The surface that this nanobody covered on Gar1, a protein of the H/ACA RNA-protein complex, was an exposed strand edge running into a loop, flanked by hydrophobic side chains and a lysine.

Target sequence: MEETCKVIGGKGRELVIKPQKCLRMNIGVFNRNNSNIGKITKIFGPVKDPYALVTIKENVSGVEEVILRC

Starting nanobody: QVQLQESGGGLVQAGGSLRLSCAASERLSSIEAVGWFRQGPGKEREFAAAINLDVSFIYYADSVKGRFTISRDNDKNTVYLQMNSLKPDDTAVYYCAATKPGEIVFIDDESSYDYWGQGTQVTVSS

Nothing here was measured: the structures were predicted, and each mutation's effect was inferred from the modelled interface. Numbering is sequential along each chain and follows no antibody scheme.

At the start, the binder's CDR3 paired backbone to backbone with target Ile43 and Gly45. In CDR2, Val55, Phe57 and Tyr59 covered the patch around target Phe44 and Pro46, while binder Glu32 and Asp54 formed salt bridges with target Lys42. Each step mutated the best design so far, called the parent.

## Step 1: Ile104→Ser + Asp108→Val

Binder Ile104 rested against target Met25 and Ile43, while Asp108 lay on target Pro46 and hydrogen-bonded to the Val47 backbone. Replacing both was expected to hurt badly. No reliable pose emerged; lost hydrophobic packing, a lost hydrogen bond or both could have been responsible.

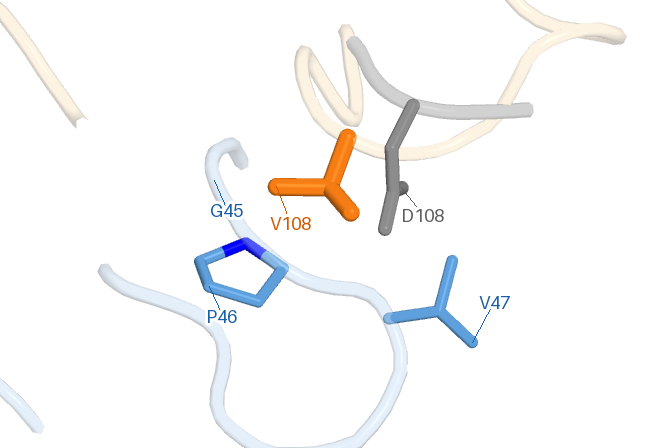
Asp108→Val beside target Gly45, Pro46 and Val47, with the old side chain gray, the new one orange and target residues blue. These views use one predicted model apiece and draw its polar contacts as dashes; only those that persist from model to model count as bonds in the text.

## Step 2: Glu103→Gly

Binder Glu103 touched target Met25 and paired its backbone with Ile43. Removing the side chain was expected to help, and this variant became the parent. Gly103 kept the pairing, although hydrogen bonds from binder Gly102 to target Lys42 and binder Val105 to target Gly45 disappeared. Those losses do not explain a gain; perhaps glycine's flexibility relaxed the loop.

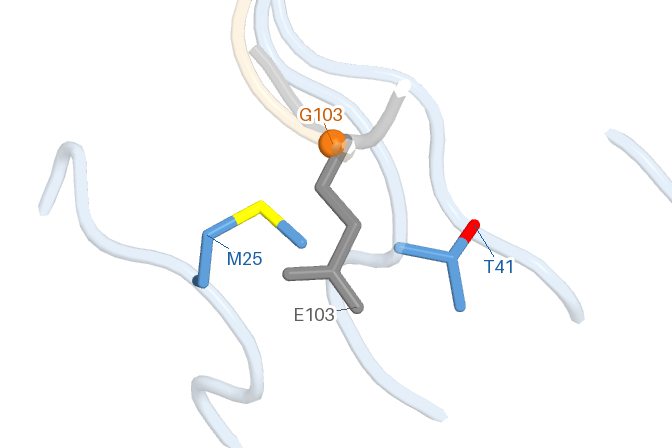
Glu103→Gly near target Met25 and Thr41.

## Step 3: Asn52→Asp

In CDR2, Asn52 only grazed target Phe44. Aspartate here was expected to hurt, even though it formed a salt bridge with target Lys42 and binder Val105 regained its bond to target Gly45. Crowding another negative charge near binder Glu32 and Asp54 may have outweighed those gains.

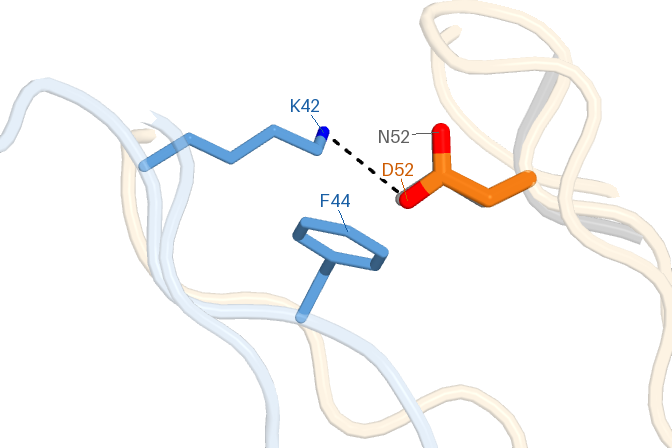
Asn52→Asp with target Lys42 and Phe44.

## Step 4: Ile107→Trp + Asp108→Ile

Binder Ile107 lay against target Gly45 and bonded to its backbone, while Asp108 held target Pro46 and Val47. The pair was expected to hurt severely, and the nanobody could not be placed with confidence. Tryptophan's bulk or the missing aspartate might have disrupted this end of CDR3.

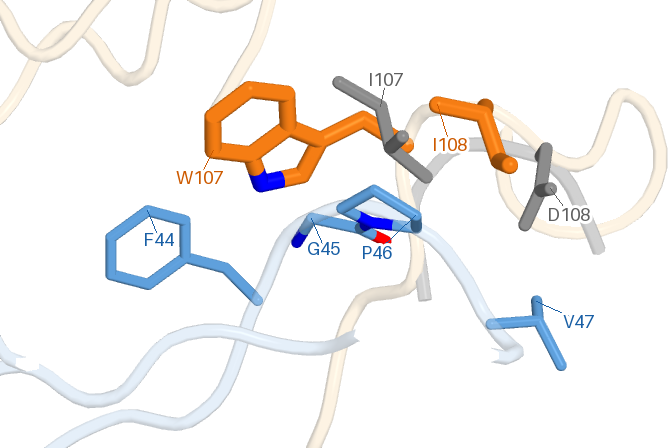
Ile107→Trp + Asp108→Ile along target Phe44 to Val47.

## Step 5: Ile104→Val

This mutation shortened the binder side chain lying on target Met25 and Ile43. It was expected to make little difference, so the parent stayed. Valine reached the same residues, suggesting that a slightly smaller branched hydrophobe could do the same job.

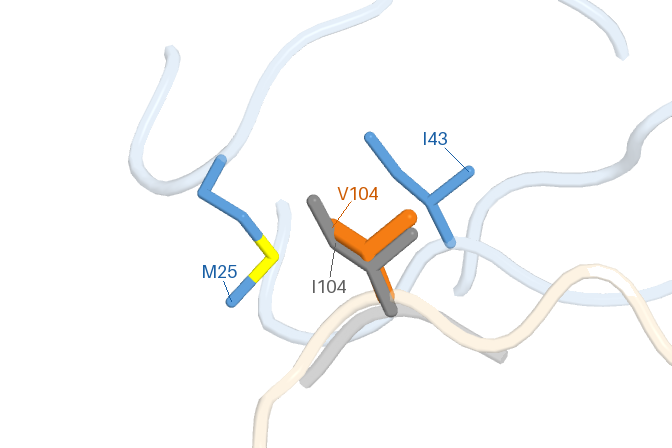
Ile104→Val against target Met25 and Ile43.

## Step 6: Ile104→Glu + Ile107→Phe

These CDR3 isoleucines covered target Met25 and Ile43 from position 104, and target Gly45 from 107. Together the mutations were expected to hurt greatly. There was no dependable pose to inspect, but putting a charge against hydrophobic side chains was a plausible cause.

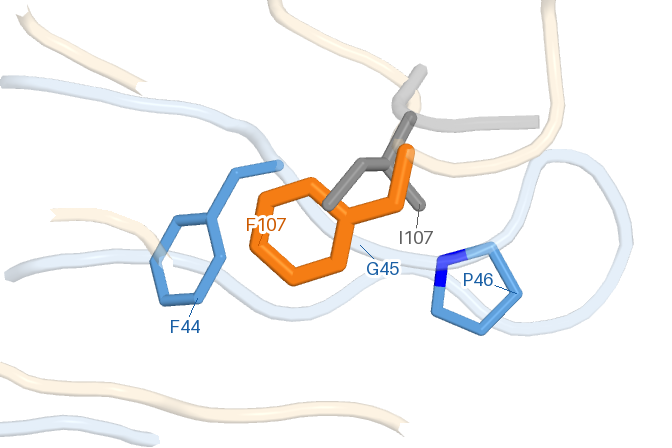
Ile107→Phe near target Phe44, Gly45 and Pro46.

## Step 7: Phe57→Ile + Ile107→Phe

Binder Phe57 spanned target Phe44, Gly45, Pro46 and Tyr51, and binder Ile107 sat on target Gly45. The swap was expected neither to help nor to hurt, and was not kept.

Ile57 touched target Val16, Phe44 and Tyr51, while Phe107 kept its backbone bond and added target Phe44. Elsewhere in CDR2, Asn52 settled on target Phe44, Asp54 engaged target Lys11, and Val55 left target Lys42 and Leu53. One ring may have compensated for the other. Tolerance of Phe107 here also made Glu104 the likelier problem in step 6.

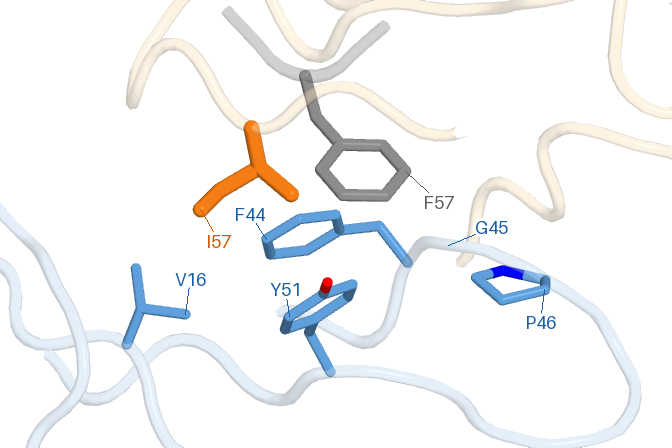
Phe57→Ile among target Val16, Phe44, Gly45, Pro46 and Tyr51.

## Step 8: Asp54→Gly + Asp108→Ile

Binder Asp54 formed a salt bridge with target Lys42, and Asp108 met target Pro46 and Val47. Losing both aspartates was expected to hurt badly. The pose became uncertain, possibly because polar anchors in CDR2 and CDR3 vanished together.

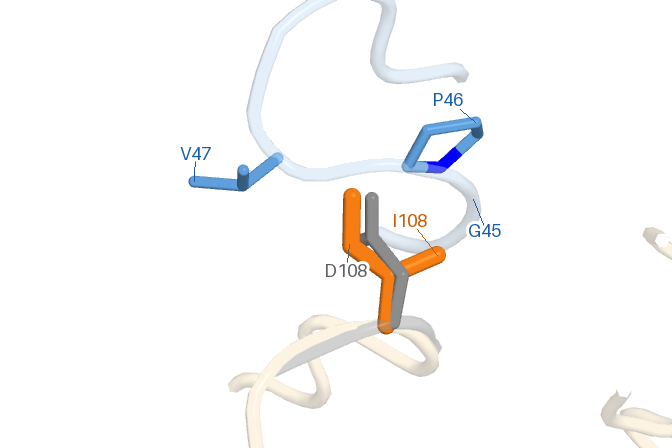
Asp108→Ile, laid onto the parent's pose, by target Gly45, Pro46 and Val47.

## Step 9: Ile107→Tyr + Asp108→Trp

The original CDR3 residues followed target Gly45 through Val47. Aromatics in their place were expected to hurt severely. The nanobody adopted a different pose, with Tyr107 bonding to the backbone of target Ile8 and lying on Ile8 and Gly9, while Trp108 just brushed target Ile8. The rings probably fitted the original site poorly.

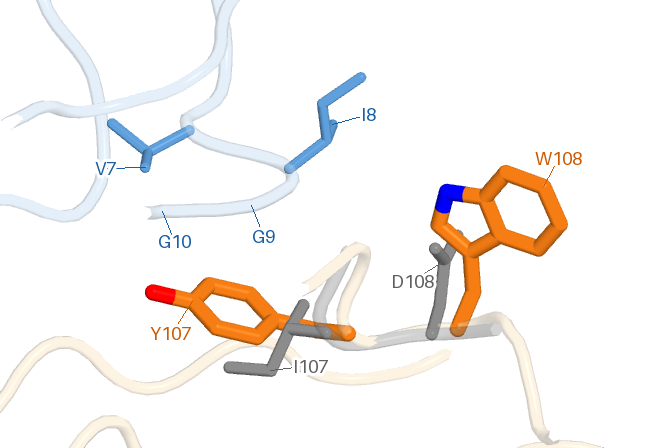
Ile107→Tyr + Asp108→Trp near target Val7 to Gly10, with the parent laid onto the new pose.

## Step 10: Phe57→Leu + Asp108→Glu

Binder Phe57 covered target Phe44 through Pro46 and Tyr51, while Asp108 bonded to target Val47. Though chemically conservative, these mutations were expected to hurt greatly and left no trustworthy pose. Ring shape, acid length or both may have mattered.

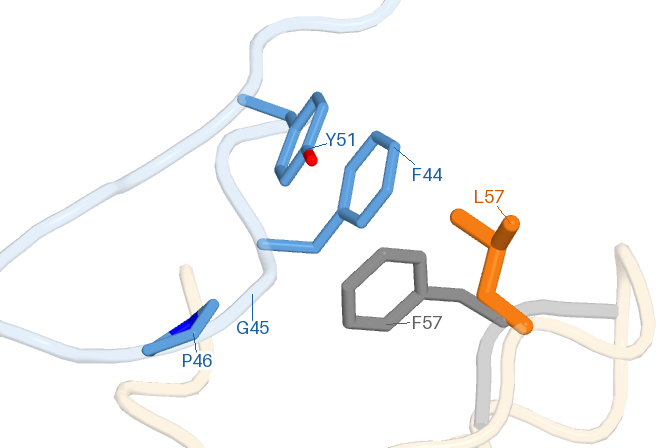
Phe57→Leu, laid onto the parent's pose, with target Phe44, Gly45, Pro46 and Tyr51.

## Step 11: Gly103→Tyr

Binder Gly103 met target Ile43 through its backbone. Adding a ring was expected to hurt. Tyr103 kept that bond and touched target Met25, and binder Gly102 again bonded to target Lys42. This resembled the earlier glutamate arrangement, supporting the idea that backbone freedom mattered more here than extra contacts.

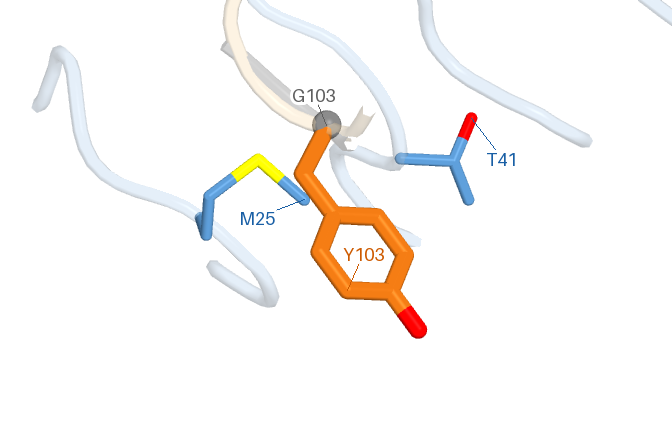
Gly103→Tyr beside target Met25 and Thr41.

## Step 12: Tyr59→Pro

Binder Tyr59 leaned on target Pro46. Proline in its place was expected to hurt badly, and no convincing complex was predicted. It removed both an aromatic face and a backbone NH, so lost packing or a distorted binder strand could explain the result.

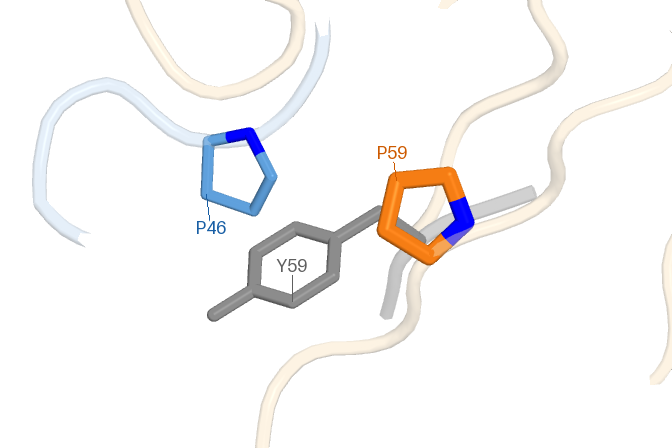
Tyr59→Pro next to target Pro46.

## Step 13: Ile104→Phe

An aromatic ring replaced the binder isoleucine on target Met25 and Ile43. This was expected to hurt severely, with no settled pose. Since valine had been tolerated, the site seemed to need a compact shape as well as hydrophobicity.

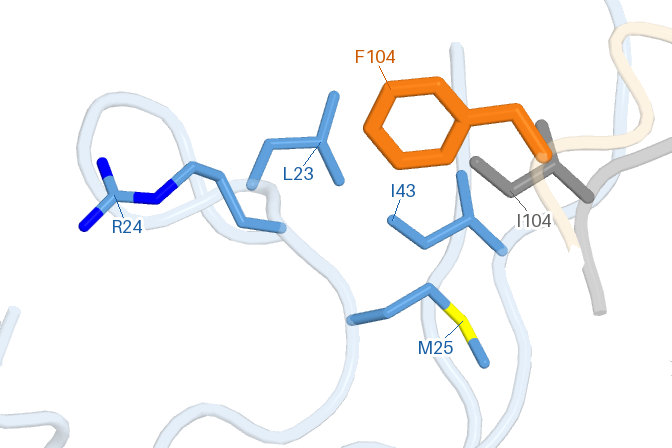
Ile104→Phe among target Leu23, Arg24, Met25 and Ile43.

## Step 14: Phe106→Leu

Binder Phe106 bridged target Ile43 and Val47. The expectation was that leucine would hurt. It reached only target Val47, which binder Asp109 now also touched, so the ring's span to Ile43 was probably useful.

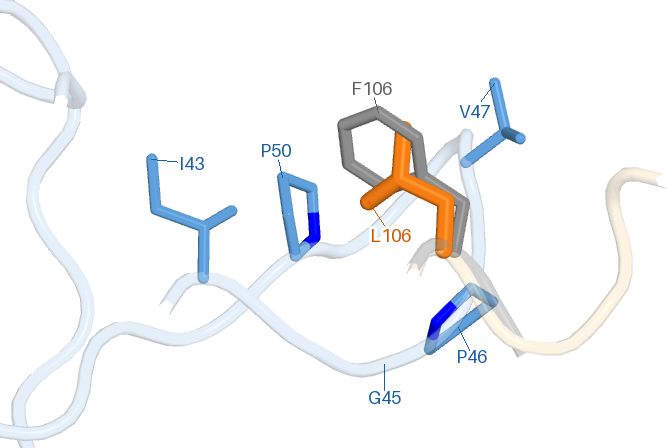
Phe106→Leu with target Ile43, Val47 and Pro50.

## Step 15: Asn52→Asp + Pro101→Asn

Binder Asn52 skimmed target Phe44, and Pro101 had no consistent contact with Gar1. The combination was expected to help and became the parent.

As in step 3, Asp52 paired with target Lys42 and binder Val105 regained target Gly45. Asn101 made no lasting contact, yet it was the only difference from that step. Replacing proline may have let CDR3 accommodate the new salt bridge, though Asn101 was never tried alone.

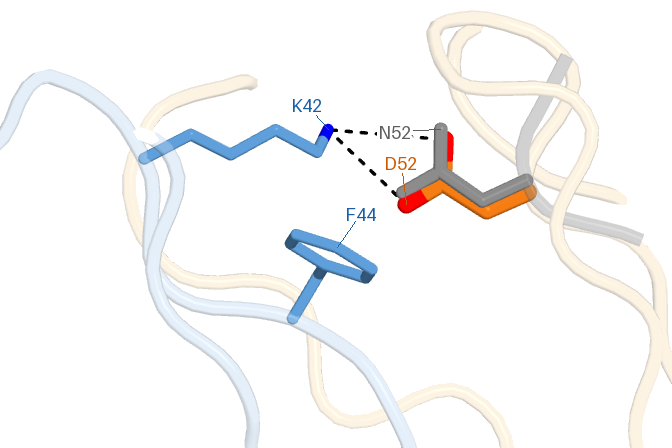
Asn52→Asp beside target Lys42 and Phe44.

## Step 16: Ile104→Trp

In the new parent, Ile104 still sat on target Met25 and Ile43. Tryptophan was expected to hurt greatly. It touched the same residues, so the contacts alone gave no explanation, but excess bulk would fit the phenylalanine result too.

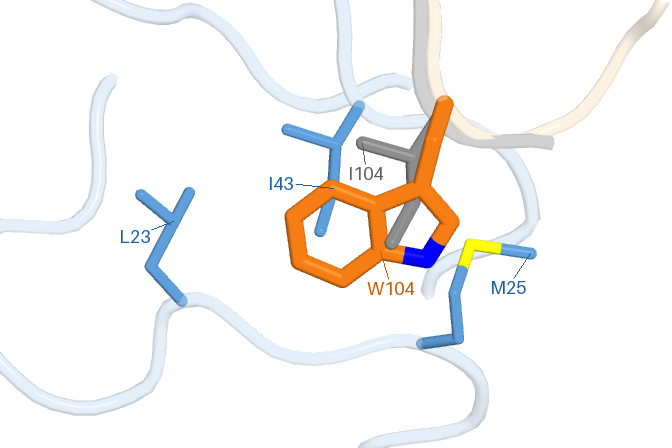
Ile104→Trp near target Leu23, Met25 and Ile43.

## Step 17: Ile104→Val + Phe106→Tyr

These CDR3 residues shared target Ile43, with Ile104 also on target Met25 and Phe106 on target Val47. No appreciable change was expected, and the parent stayed. Both replacements kept those contacts and Tyr106 added target Pro50, suggesting that similar shapes preserved the fit.

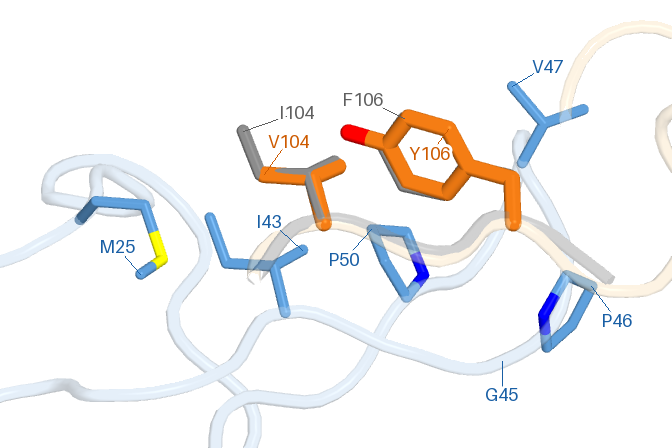
Ile104→Val + Phe106→Tyr with target Met25, Ile43, Val47 and Pro50.

## Step 18: Phe106→Tyr + Ser112→Thr

Binder Phe106 lay across target Ile43 and Val47, whereas Ser112 made no persistent contact. This pair was expected to help and was kept. Tyr106 again extended to target Pro50, binder Val105 now pressed against target Lys42, and Thr112 stayed off the interface. Broader packing may have contributed, but neither mutation was tested alone.

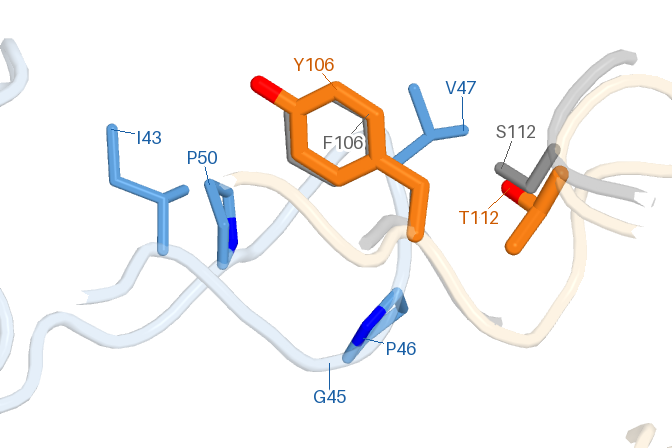
Phe106→Tyr + Ser112→Thr, with target Ile43, Val47 and Pro50.

## What the predictions favored

The best design carried Asn52→Asp + Pro101→Asn + Glu103→Gly + Phe106→Tyr + Ser112→Thr. Together these were expected to help greatly relative to the start, and the interface was predicted with confidence.

Final nanobody: QVQLQESGGGLVQAGGSLRLSCAASERLSSIEAVGWFRQGPGKEREFAAAIDLDVSFIYYADSVKGRFTISRDNDKNTVYLQMNSLKPDDTAVYYCAATKNGGIVYIDDESTYDYWGQGTQVTVSS

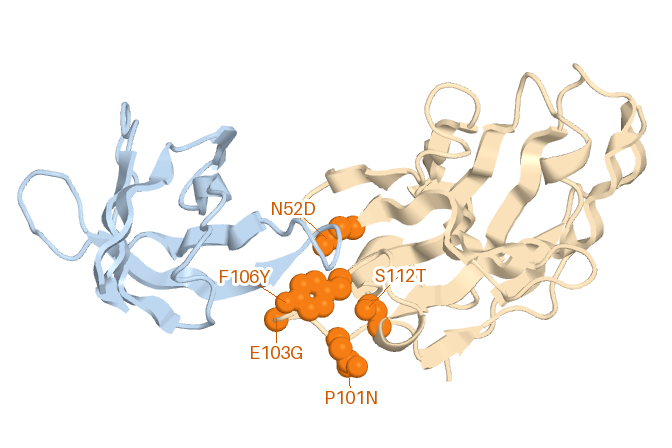
The final complex, with Gar1 pale blue, the nanobody pale orange and side chains that differ from the start as orange spheres.

The predictions favored a CDR3 whose backbone at 103, 105 and 107 paired with target Ile43 and Gly45. Along it, they preferred glycine at 103, isoleucine or valine at 104 against target Met25 and Ile43, and an aromatic ring at 106 spanning target Ile43 and Val47. Binder Asp108 looked worth keeping for its bond to the target loop: every variant lacking it fared far worse, although each carried another mutation.

Outside CDR3, the favored binder placed Val55, Phe57 and Tyr59 over the target's Phe44 and Pro46 patch. Acids at binder 32, 52 and 54 surrounded target Lys42, with Asp52 favored only alongside Asn101. The predictions argued against aromatics at 104, proline at 59 and paired bulky residues at 107 and 108, and, less directly, against polar residues at 104.